# Editing a minibinder along a strand edge of 3-ketoacyl-ACP reductase

The starting design was a 76-residue minibinder that lay against a strand and the neighbouring helices of 3-ketoacyl-ACP reductase from Pseudomonadota. All structures and outcomes here were computed rather than measured, so experiments might show different effects.

Target sequence: MATGVGGKNMIDYDPDLWDRVMTVNVKGTWLVTRAAVPLLREGAAIVNVASDTALWGAPRLMAYVASKGAVIAMTRSMARELGEKRIRINAIAPGLTRVEATEYVPAERHQLYENGRALSGAQQPEDVTGSVVWLLSDLSRFITGQLIRSTAVLSLTNK

Starting design: MGYMFIKYDKDSNIAYVGLSFEGYSLQQAINFNDADEETIEKFKELLKEIVKEILPDEDEDEIEEFLEEFEEEILN

Computed backbone of the complex, before any changes:
């Protein structure tokens, strides 16, 4: 996402900010998965959200890009281990669209503020794509360890 | 300026976990496949500890408030 962690050339990037991005996006993904797995039953499924910026290499976003690349790699590794429990884990790579990541966020925060809800995170479940629903369902029971791009058209033509 | 949420849809047994602060992003969706209420409550407690570890500077009370705000929300 192009937020407070973006907009800086890699030569100018704050190392402490880099560490925080890795801690939240990478370590956090691992820790949540590790906490969930002992509680899951056979047939359970996990979808991690990576980013297509990790595939086309968004400039001035190097730490975020790297962190989402790590999520993709971890998904592949974890899938091999979780397969022994018949638990599936996959990743999606959504694109940075104006609907998901841009100036709509300020407007939505304004609305939520007036309604007493401050977090735009409530929109993320509403933005869950059909790919996520499909990867969590029995319809994809033979799919694990995969990365599904959910915005293929935009990743090659936009920087 | 951080937030964290969990939304649990009882009809589908899917938990949506999101954490965003200062432009970072952790997002996962987990189908527990027939989890009972006790299991989901245990998962929420584990999420609190994870948030404290990955966001050590955040006020514990603010973390609890965020989790409570989103626990009752239903996608249906």
């Amino acid at each position: 996402m192009a937020t407070g962690v973006g907009g800086k050339n890699m030569i100018d990037y704050d190392p402490d900010l880099w560490d925080r991005v890795m801690t939240v996006n990478v370590k956090g993904t691992w820790l949540v998965t590790r906490a969930a797995v002992p509680l899951l039953r056979e047939g359970a499924a996990i979808v991690n959200v990576a980013s297509d910026t990790a595939l086309w290499g968004a400039p001035r976003l190097m730490a975020y890009v790297a962190s989402k690349g790590a999520v993709i790699a971890m998904t592949r590794s974890m899938a091999r281990e979780l397969g022994e429990k018949r638990i599936r884990i996959n990743a999606i790579a959504p694109g940075l669209t104006r609907v998901e990541a841009t100036e709509y966020v300020p407007a939505e925060r304004h609305q939520l503020y007036e309604n007493g809800r401050a977090l735009s995170g409530a929109q993320q479940p509403e933005d869950v794509t059909g790919s996520v629903v499909w990867l969590l369902s029995d319809l994809s029971r033979f799919i694990t360890g995969q990365l599904i791009r959910s915005t293929a058209v935009l990743s090659l033509t936009n920087k | 300026m951080g937030y964290m949420f969990i939304k649990y849809d009882k009809d589908s047994n899917i938990a949506y976990v999101g954490l965003s602060f200062e432009g970072y992003s952790l997002q996962q969706a987990i189908n527990f496949n027939d989890a009972d209420e006790e299991t989901i409550e245990k998962f929420k407690e584990l999420l609190k500890e994870i948030v404290k570890e990955i966001l050590p500077d955040e006020d514990e009370d603010e973390i609890e408030e965020f989790l409570e705000e989103f626990e009752e929300e239903i996608l249906n």

The binder's third strand paired with the target's strand, with backbone hydrogen bonds from binder Q27, A29 and N31 to target V49, V47 and A45. Alongside it, the binder's first helix laid F43, L46, L47 and I50 over a hydrophobic surface formed by target L31, V32, A35, A36 and L39. Binder E22 and E53 made salt bridges with target R20 and K27, respectively. This design served as the current lead at the outset.

## The central strand and its surroundings

The E69L candidate scored level with the starting design and was not kept. Position 69 sat in the binder's second helix, where neither glutamate nor leucine made lasting contact with the target, so the lost charge had no direct partner there.

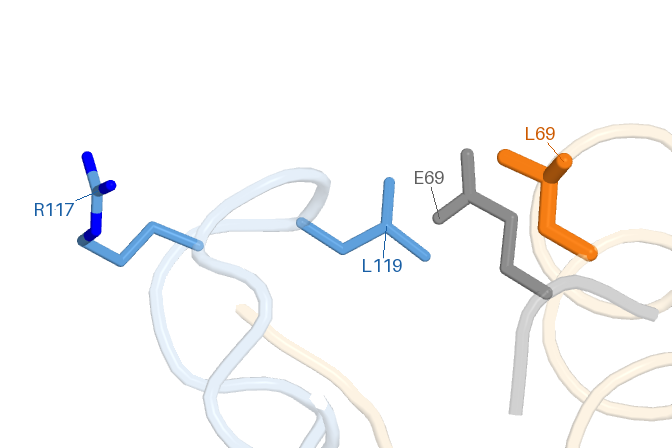
E69L near target R117 and L119, with the old side chain in gray, the new one in orange and target residues in blue. Each close-up shows one of several predicted models, with close polar atoms joined by dashes; the discussion ignores those that don't recur across predictions.

Q28E+F66L+F70L left predicted binding about the same and was set aside. On the binder's third strand, Q28 had hydrogen-bonded to target T33 and N48. Glutamate, which lacks the amide's donor group, kept only the bond to T33 and stopped touching target T29, while binder F43 lost target V32. Binder positions 66 and 70, in the second helix and the following loop, stayed off the interface.

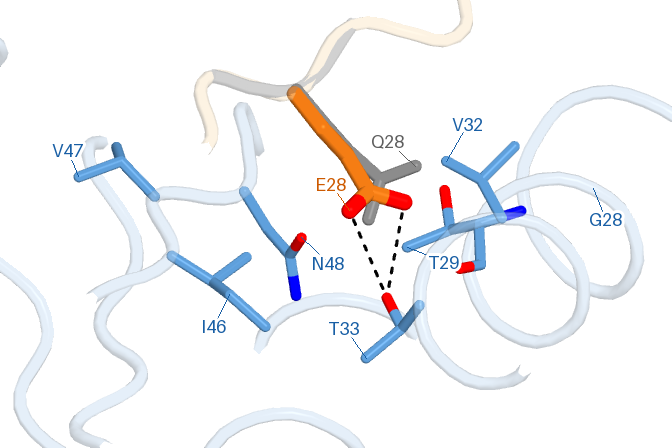
Q28E among target T29, V32, T33 and N48.

F5L made no appreciable difference in silico and was dropped. The phenylalanine on the binder's first strand had rested against target P125, a contact the smaller leucine did not maintain. Binder V17 picked up target V32, so the ring's contribution may have been either small or offset.

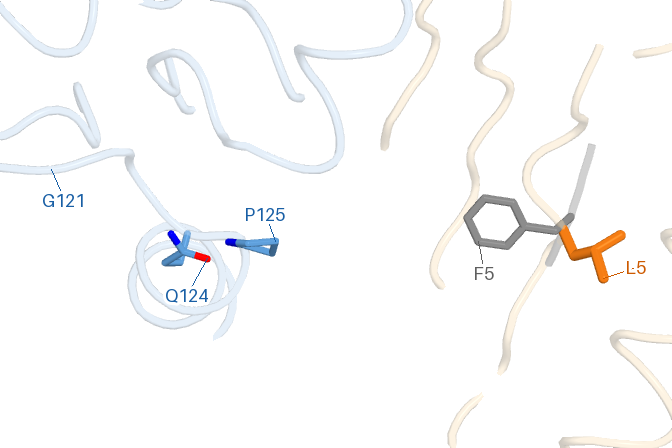
F5L beside target G121, Q124 and P125.

With L47F, the modelled interface held steady, and the lead was unchanged. Leucine and phenylalanine both met target V32 from the binder's first helix. The larger ring fitted but found no additional partner.

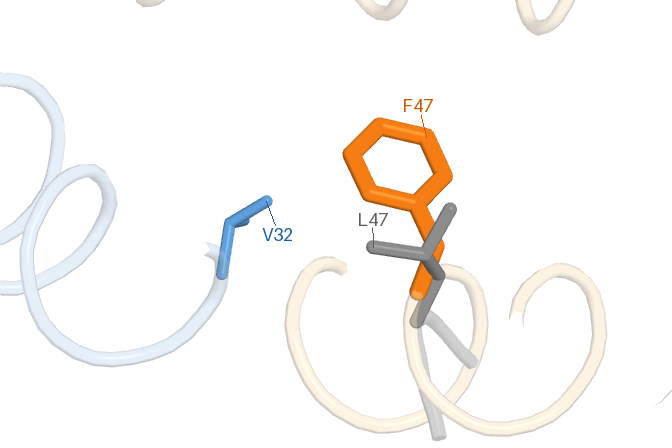
L47F facing target V32.

Y16F was expected neither to help nor to hurt, and was not retained. Tyrosine on the binder's second strand had touched target V128, whereas phenylalanine, lacking the hydroxyl, had no persistent partner. That contact appeared dispensable.

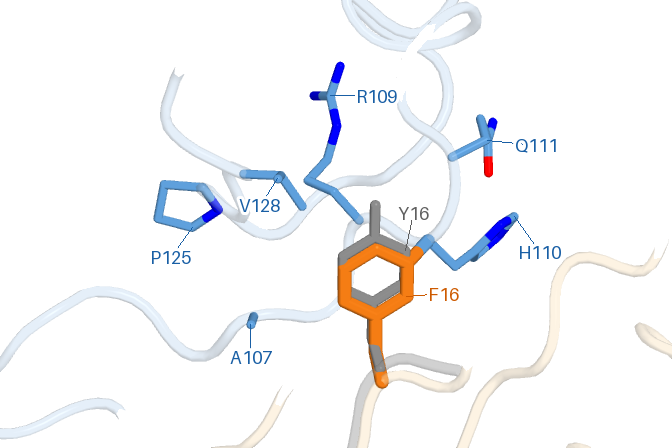
Y16F with nearby target residues including H110, P125 and V128.

F32Y+L46F+L47V scored below the current lead and was rejected. Binder loop residue 32 still lay against target L40. In the first helix, F46 reached target L39 as well as A35, but the shorter V47 lost target V32. Binder L26 and Q28 also came away from V32, and Q28 exchanged target T29 for I46. Poorer coverage of V32 may have outweighed a new salt bridge between binder E58 and target R20, although no single edit could be blamed.

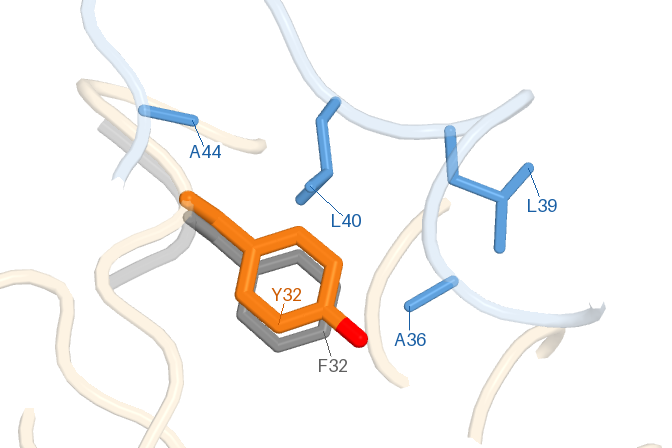
F32Y near target A36, L39, L40 and A44.

## The pairing strand and its flanking loops

F21L performed on a par with the current lead in silico and was not kept. The phenylalanine in this binder loop had only grazed target R20, and leucine held no regular contact. Binder Y24 let go of target L17 at no evident cost.

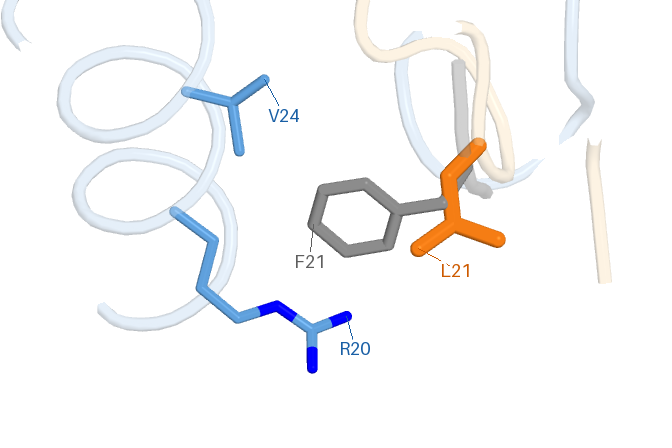
F21L near target R20 and V24.

S25D+L47A+E69L was predicted to leave binding much as it was, so the lead stood. At the start of the binder's third strand, aspartate preserved serine's backbone hydrogen bonds to target N25 and K68, adding a hydrogen bond to target Y64 and a salt bridge with K68. The binder shifted, and its E58 paired with target R20. Meanwhile, binder A47 and L26 lost target V32, binder Y24 lost target V5 and L17, and position 69 remained uninvolved. The polar gains may have balanced the hydrophobic losses.

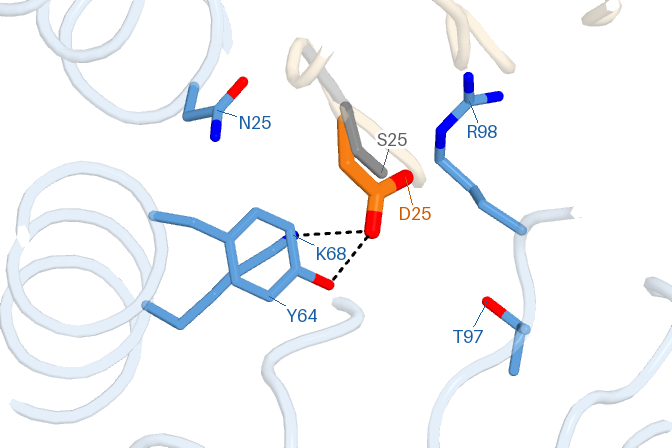
S25D with target N25, Y64 and K68.

N33S scored about even with the current lead and was passed over. In the loop after the binder's third strand, asparagine had hydrogen-bonded to the backbone of target E42 and touched G43 and A44. The shorter serine retained only A44, suggesting that this hydrogen bond contributed little.

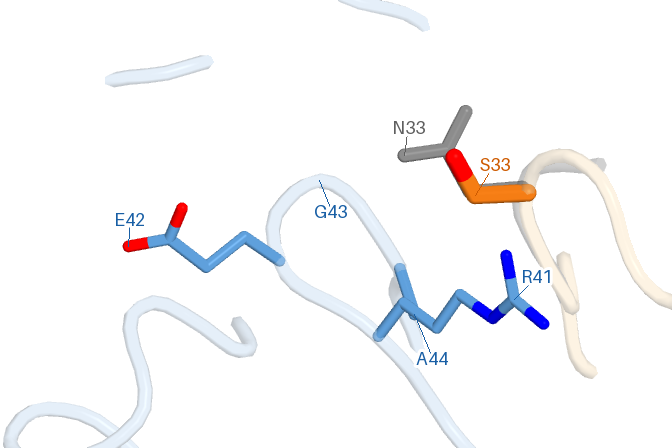
N33S beside target R41, E42, G43 and A44.

A29T brought no clear change in predicted binding and was not adopted. The binder's strand kept its backbone pairing with target V47, and threonine reached target V132 and L136, which alanine had not. There was evidently room for a small branched side chain, but the added contact earned no advantage.

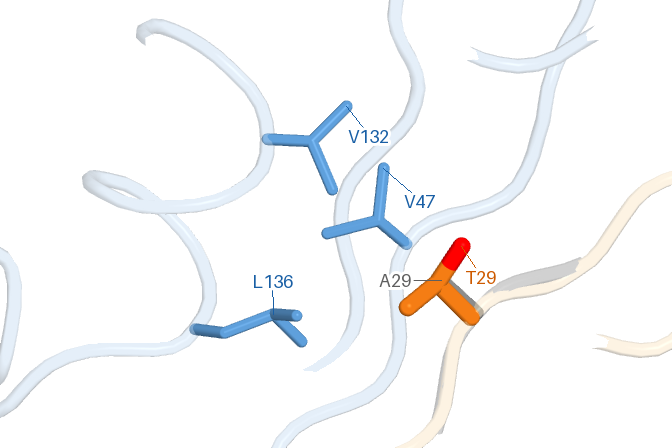
A29T facing target V47, V132 and L136.

F21K was predicted to boost binding and became the current lead. The contacts did not explain the gain. Phenylalanine had merely brushed target R20, lysine had no stable partner, binder Y24 lost target V5 and L17, and binder L26 lost target V32. Since leucine here had been neutral, a charged side chain may simply have suited this loop better than a hydrophobic one.

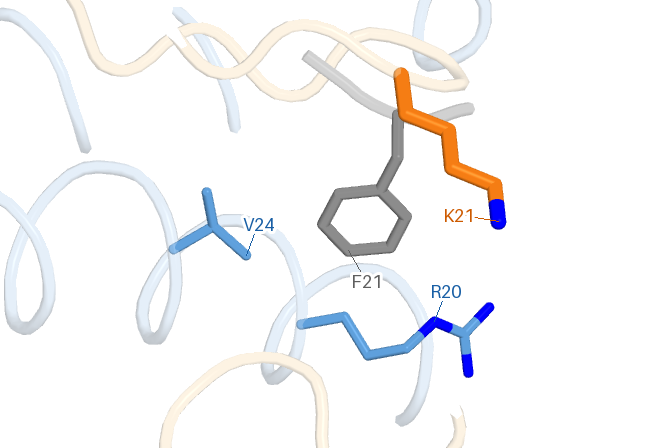
F21K near target R20 and V24.

## The helical face and the strand beside it

I30V, made on the lead carrying F21K, scored much the same and was left out. From the binder's third strand, valine touched target L40 and I46 just as isoleucine had, so the extra carbon seemed unnecessary.

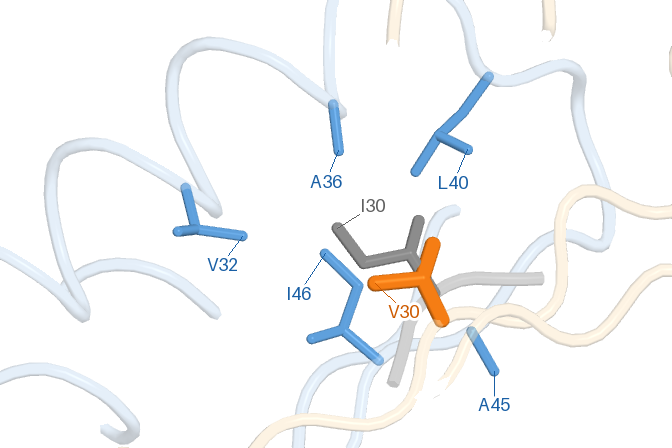
I30V among target V32, A36, L40 and I46.

With L46H+E53D+L75I, the modelled interface neither improved nor deteriorated, and the lead stayed. In the binder's first helix, histidine took over leucine's contact with target A35, and aspartate preserved the salt bridge to target K27 despite its shorter reach. Binder loop position 75 remained away from the target, while binder Q28 gained a hydrogen bond to the backbone of target T29. The preserved partners plausibly accounted for the tolerance.

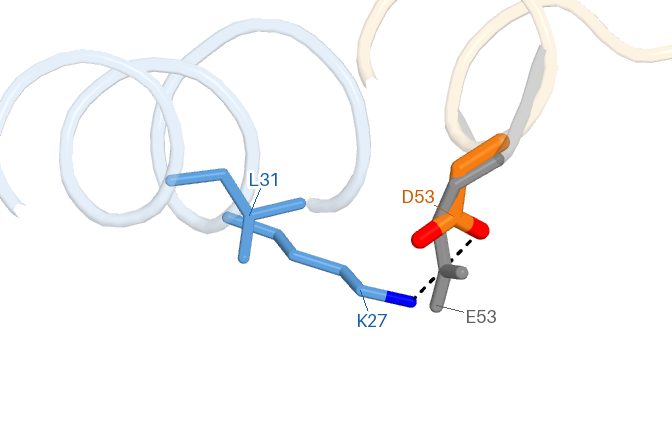
E53D beside target K27 and L31.

I30Q roughly matched the current lead in silico and was not carried forward. Glutamine kept target I46 but lost L40. Its neighbours rearranged: binder L26 traded target T29 for V32, binder Q28 left both and met target I46, and binder F43 reached target A35. These adjustments may have compensated for a polar amide in hydrophobic surroundings.

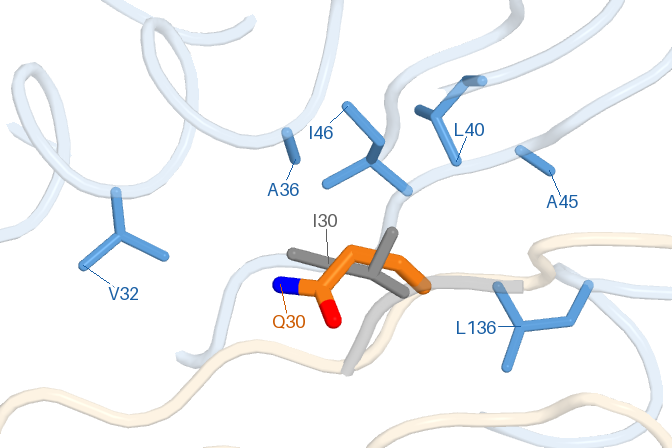
I30Q among target A36, L40, A45 and I46.

L47Q+I50W+L55M underperformed in silico and was discarded. In the binder's first helix, glutamine lost leucine's contact with target V32, while the bulky W50 still met target L31 and V32. Binder loop residue 55 went from skimming target V24 to skimming R20. The binder moved, and its F43 left V32, although its V17 and E53 gained target V32 and L31, respectively. Losing the position 47 contact had been tolerated in the L47A combination, so crowding by tryptophan or the added polarity may have mattered, but neither was isolated.

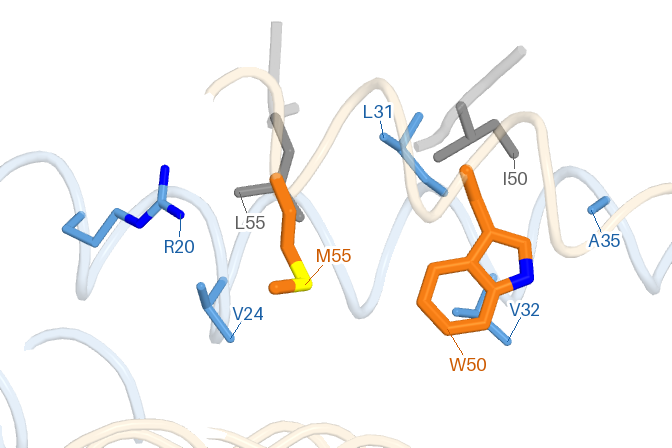
I50W and L55M with target R20, V24, L31, V32 and A35.

## Along the strand edge

S25P+A29T+D34L was predicted to diminish binding and was rejected. Binder S25 had made backbone hydrogen bonds to target N25 and K68 and touched Y64, whereas proline only brushed target E100 and A101. Leucine at binder loop position 34 removed this lead's salt bridge to target R41. The binder shifted, its L26 losing target G28 and T29 and its Q27 no longer nestling against target V49. Threonine again reached target V132 and L136. Because A29T alone had been neutral earlier, the likelier causes were the lost charge and proline, which constrains the backbone and has no amide hydrogen to donate.

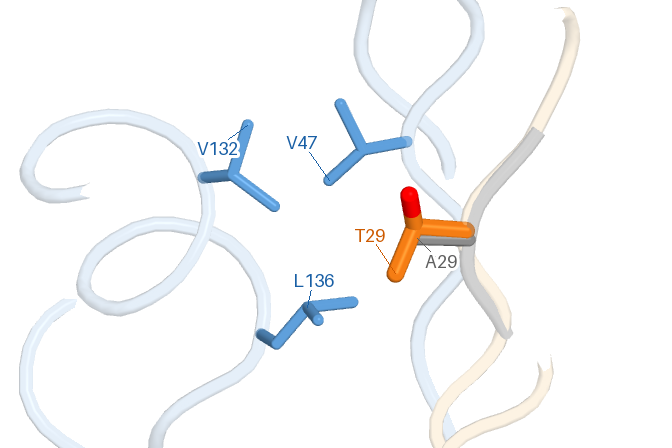
A29T beside target V47, V132 and L136.

L26W had no clear effect on predicted binding and was not kept. On the binder's third strand, tryptophan retained target V24 and T29 and exchanged G28 for V32. Binder Q28 gained a hydrogen bond to the backbone of target T29, but binder L47 lost V32, so the ring seemed mainly to redistribute contact.

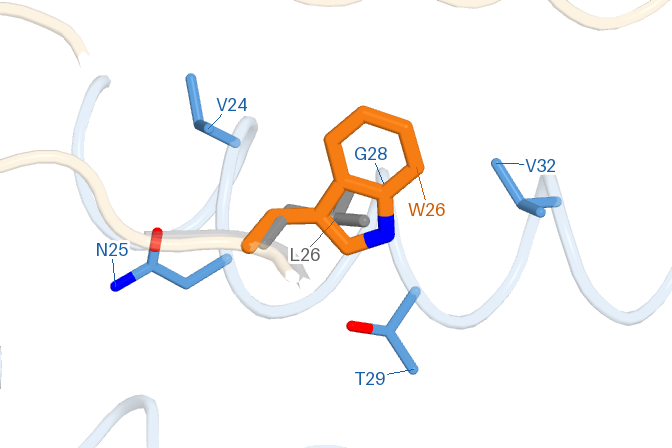
L26W among target V24, G28, T29 and V32.

With A29I+N31V+I50L, the modelled interface deteriorated sharply, and the candidate was dropped. Strand pairing survived, binder I29 added side-chain contact with target V47, V132 and L136, and binder L50 kept target L31 and V32. Valine at binder position 31 still touched target L136 but could not reproduce asparagine's hydrogen bond to its backbone. Binder I14 also lost L136, and binder N33 swapped its packing against target G43 and A44 for a hydrogen bond to G43. Binder V17 and L26 gained target V32, to no net benefit. The missing hydrogen bond or crowding around L136 could have been responsible, though these edits were never tested separately.

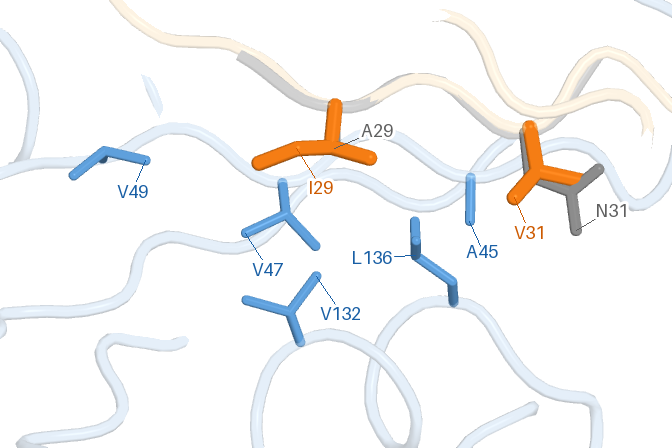
A29I and N31V with target A45, V47, V132 and L136.

V17I+Y24E+Q27E outperformed the current lead in silico and replaced it. In the binder's loop, Y24 had hydrogen-bonded to target R20 and lain against R20, V21 and V24. Glutamate gave up V21 but formed a salt bridge with R20. Binder E22 regained its own bridge to that arginine, and the backbone of binder G23 hydrogen-bonded to target N25, while binder L26 lost target T29. Binder E27 kept glutamine's backbone pairing and side-chain contact with target V49, and position 17 on the second strand had no lasting contact before or after. Better charge matching around R20 was a plausible explanation, but the gain belonged to the edits as a group.

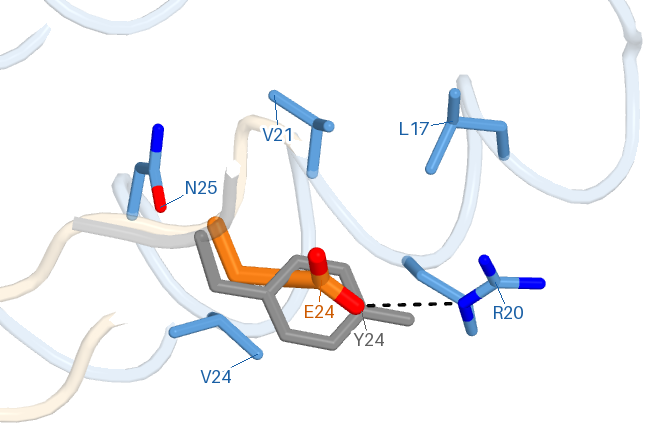
Y24E near target R20, V21, V24 and N25.

## The whole interface

The best design carried V17I+F21K+Y24E+Q27E. It scored above the starting design, and its interface was predicted with confidence.

Final design: MGYMFIKYDKDSNIAYIGLSKEGESLEQAINFNDADEETIEKFKELLKEIVKEILPDEDEDEIEEFLEEFEEEILN

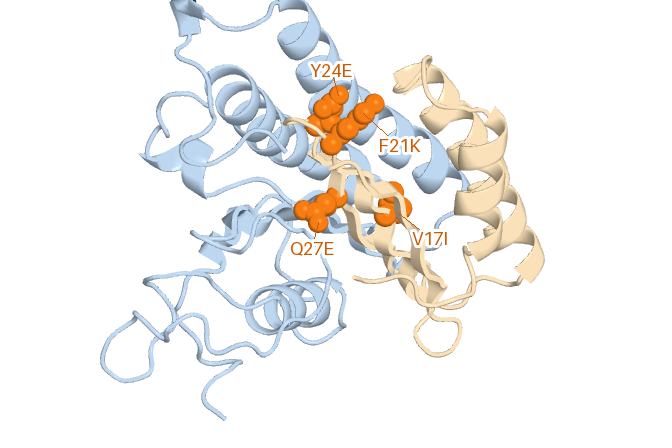
The final complex, with the target in pale blue, the binder in pale orange and side chains that differ from the start as orange spheres.

The predictions favored a binder strand that paired through positions 27, 29 and 31 with target V49, V47 and A45, and whose backbone at position 25 could hydrogen-bond to target N25 and K68. Along that strand, they supported serine or aspartate at 25, glutamine or glutamate at 28 facing target T33, alanine or threonine at 29, and asparagine at 31 to reach the backbone of target L136.

On the helical face, they favored keeping binder F43, L46, L47 and I50 as a hydrophobic cover for the region around target V32, with an acidic residue at binder 53 opposite target K27. In the loop, they preferred lysine at binder 21 and, as part of a combined change, glutamate at 24 joining E22 opposite target R20. Binder position 30 was tolerant, and larger aromatics at 26 or 47 brought no advantage.

The changes to avoid were known only in combination: proline at binder 25 with loss of the acid at 34, branched hydrophobic residues at both 29 and 31, and bulkier residues at 46 or 50 alongside a smaller or polar one at 47.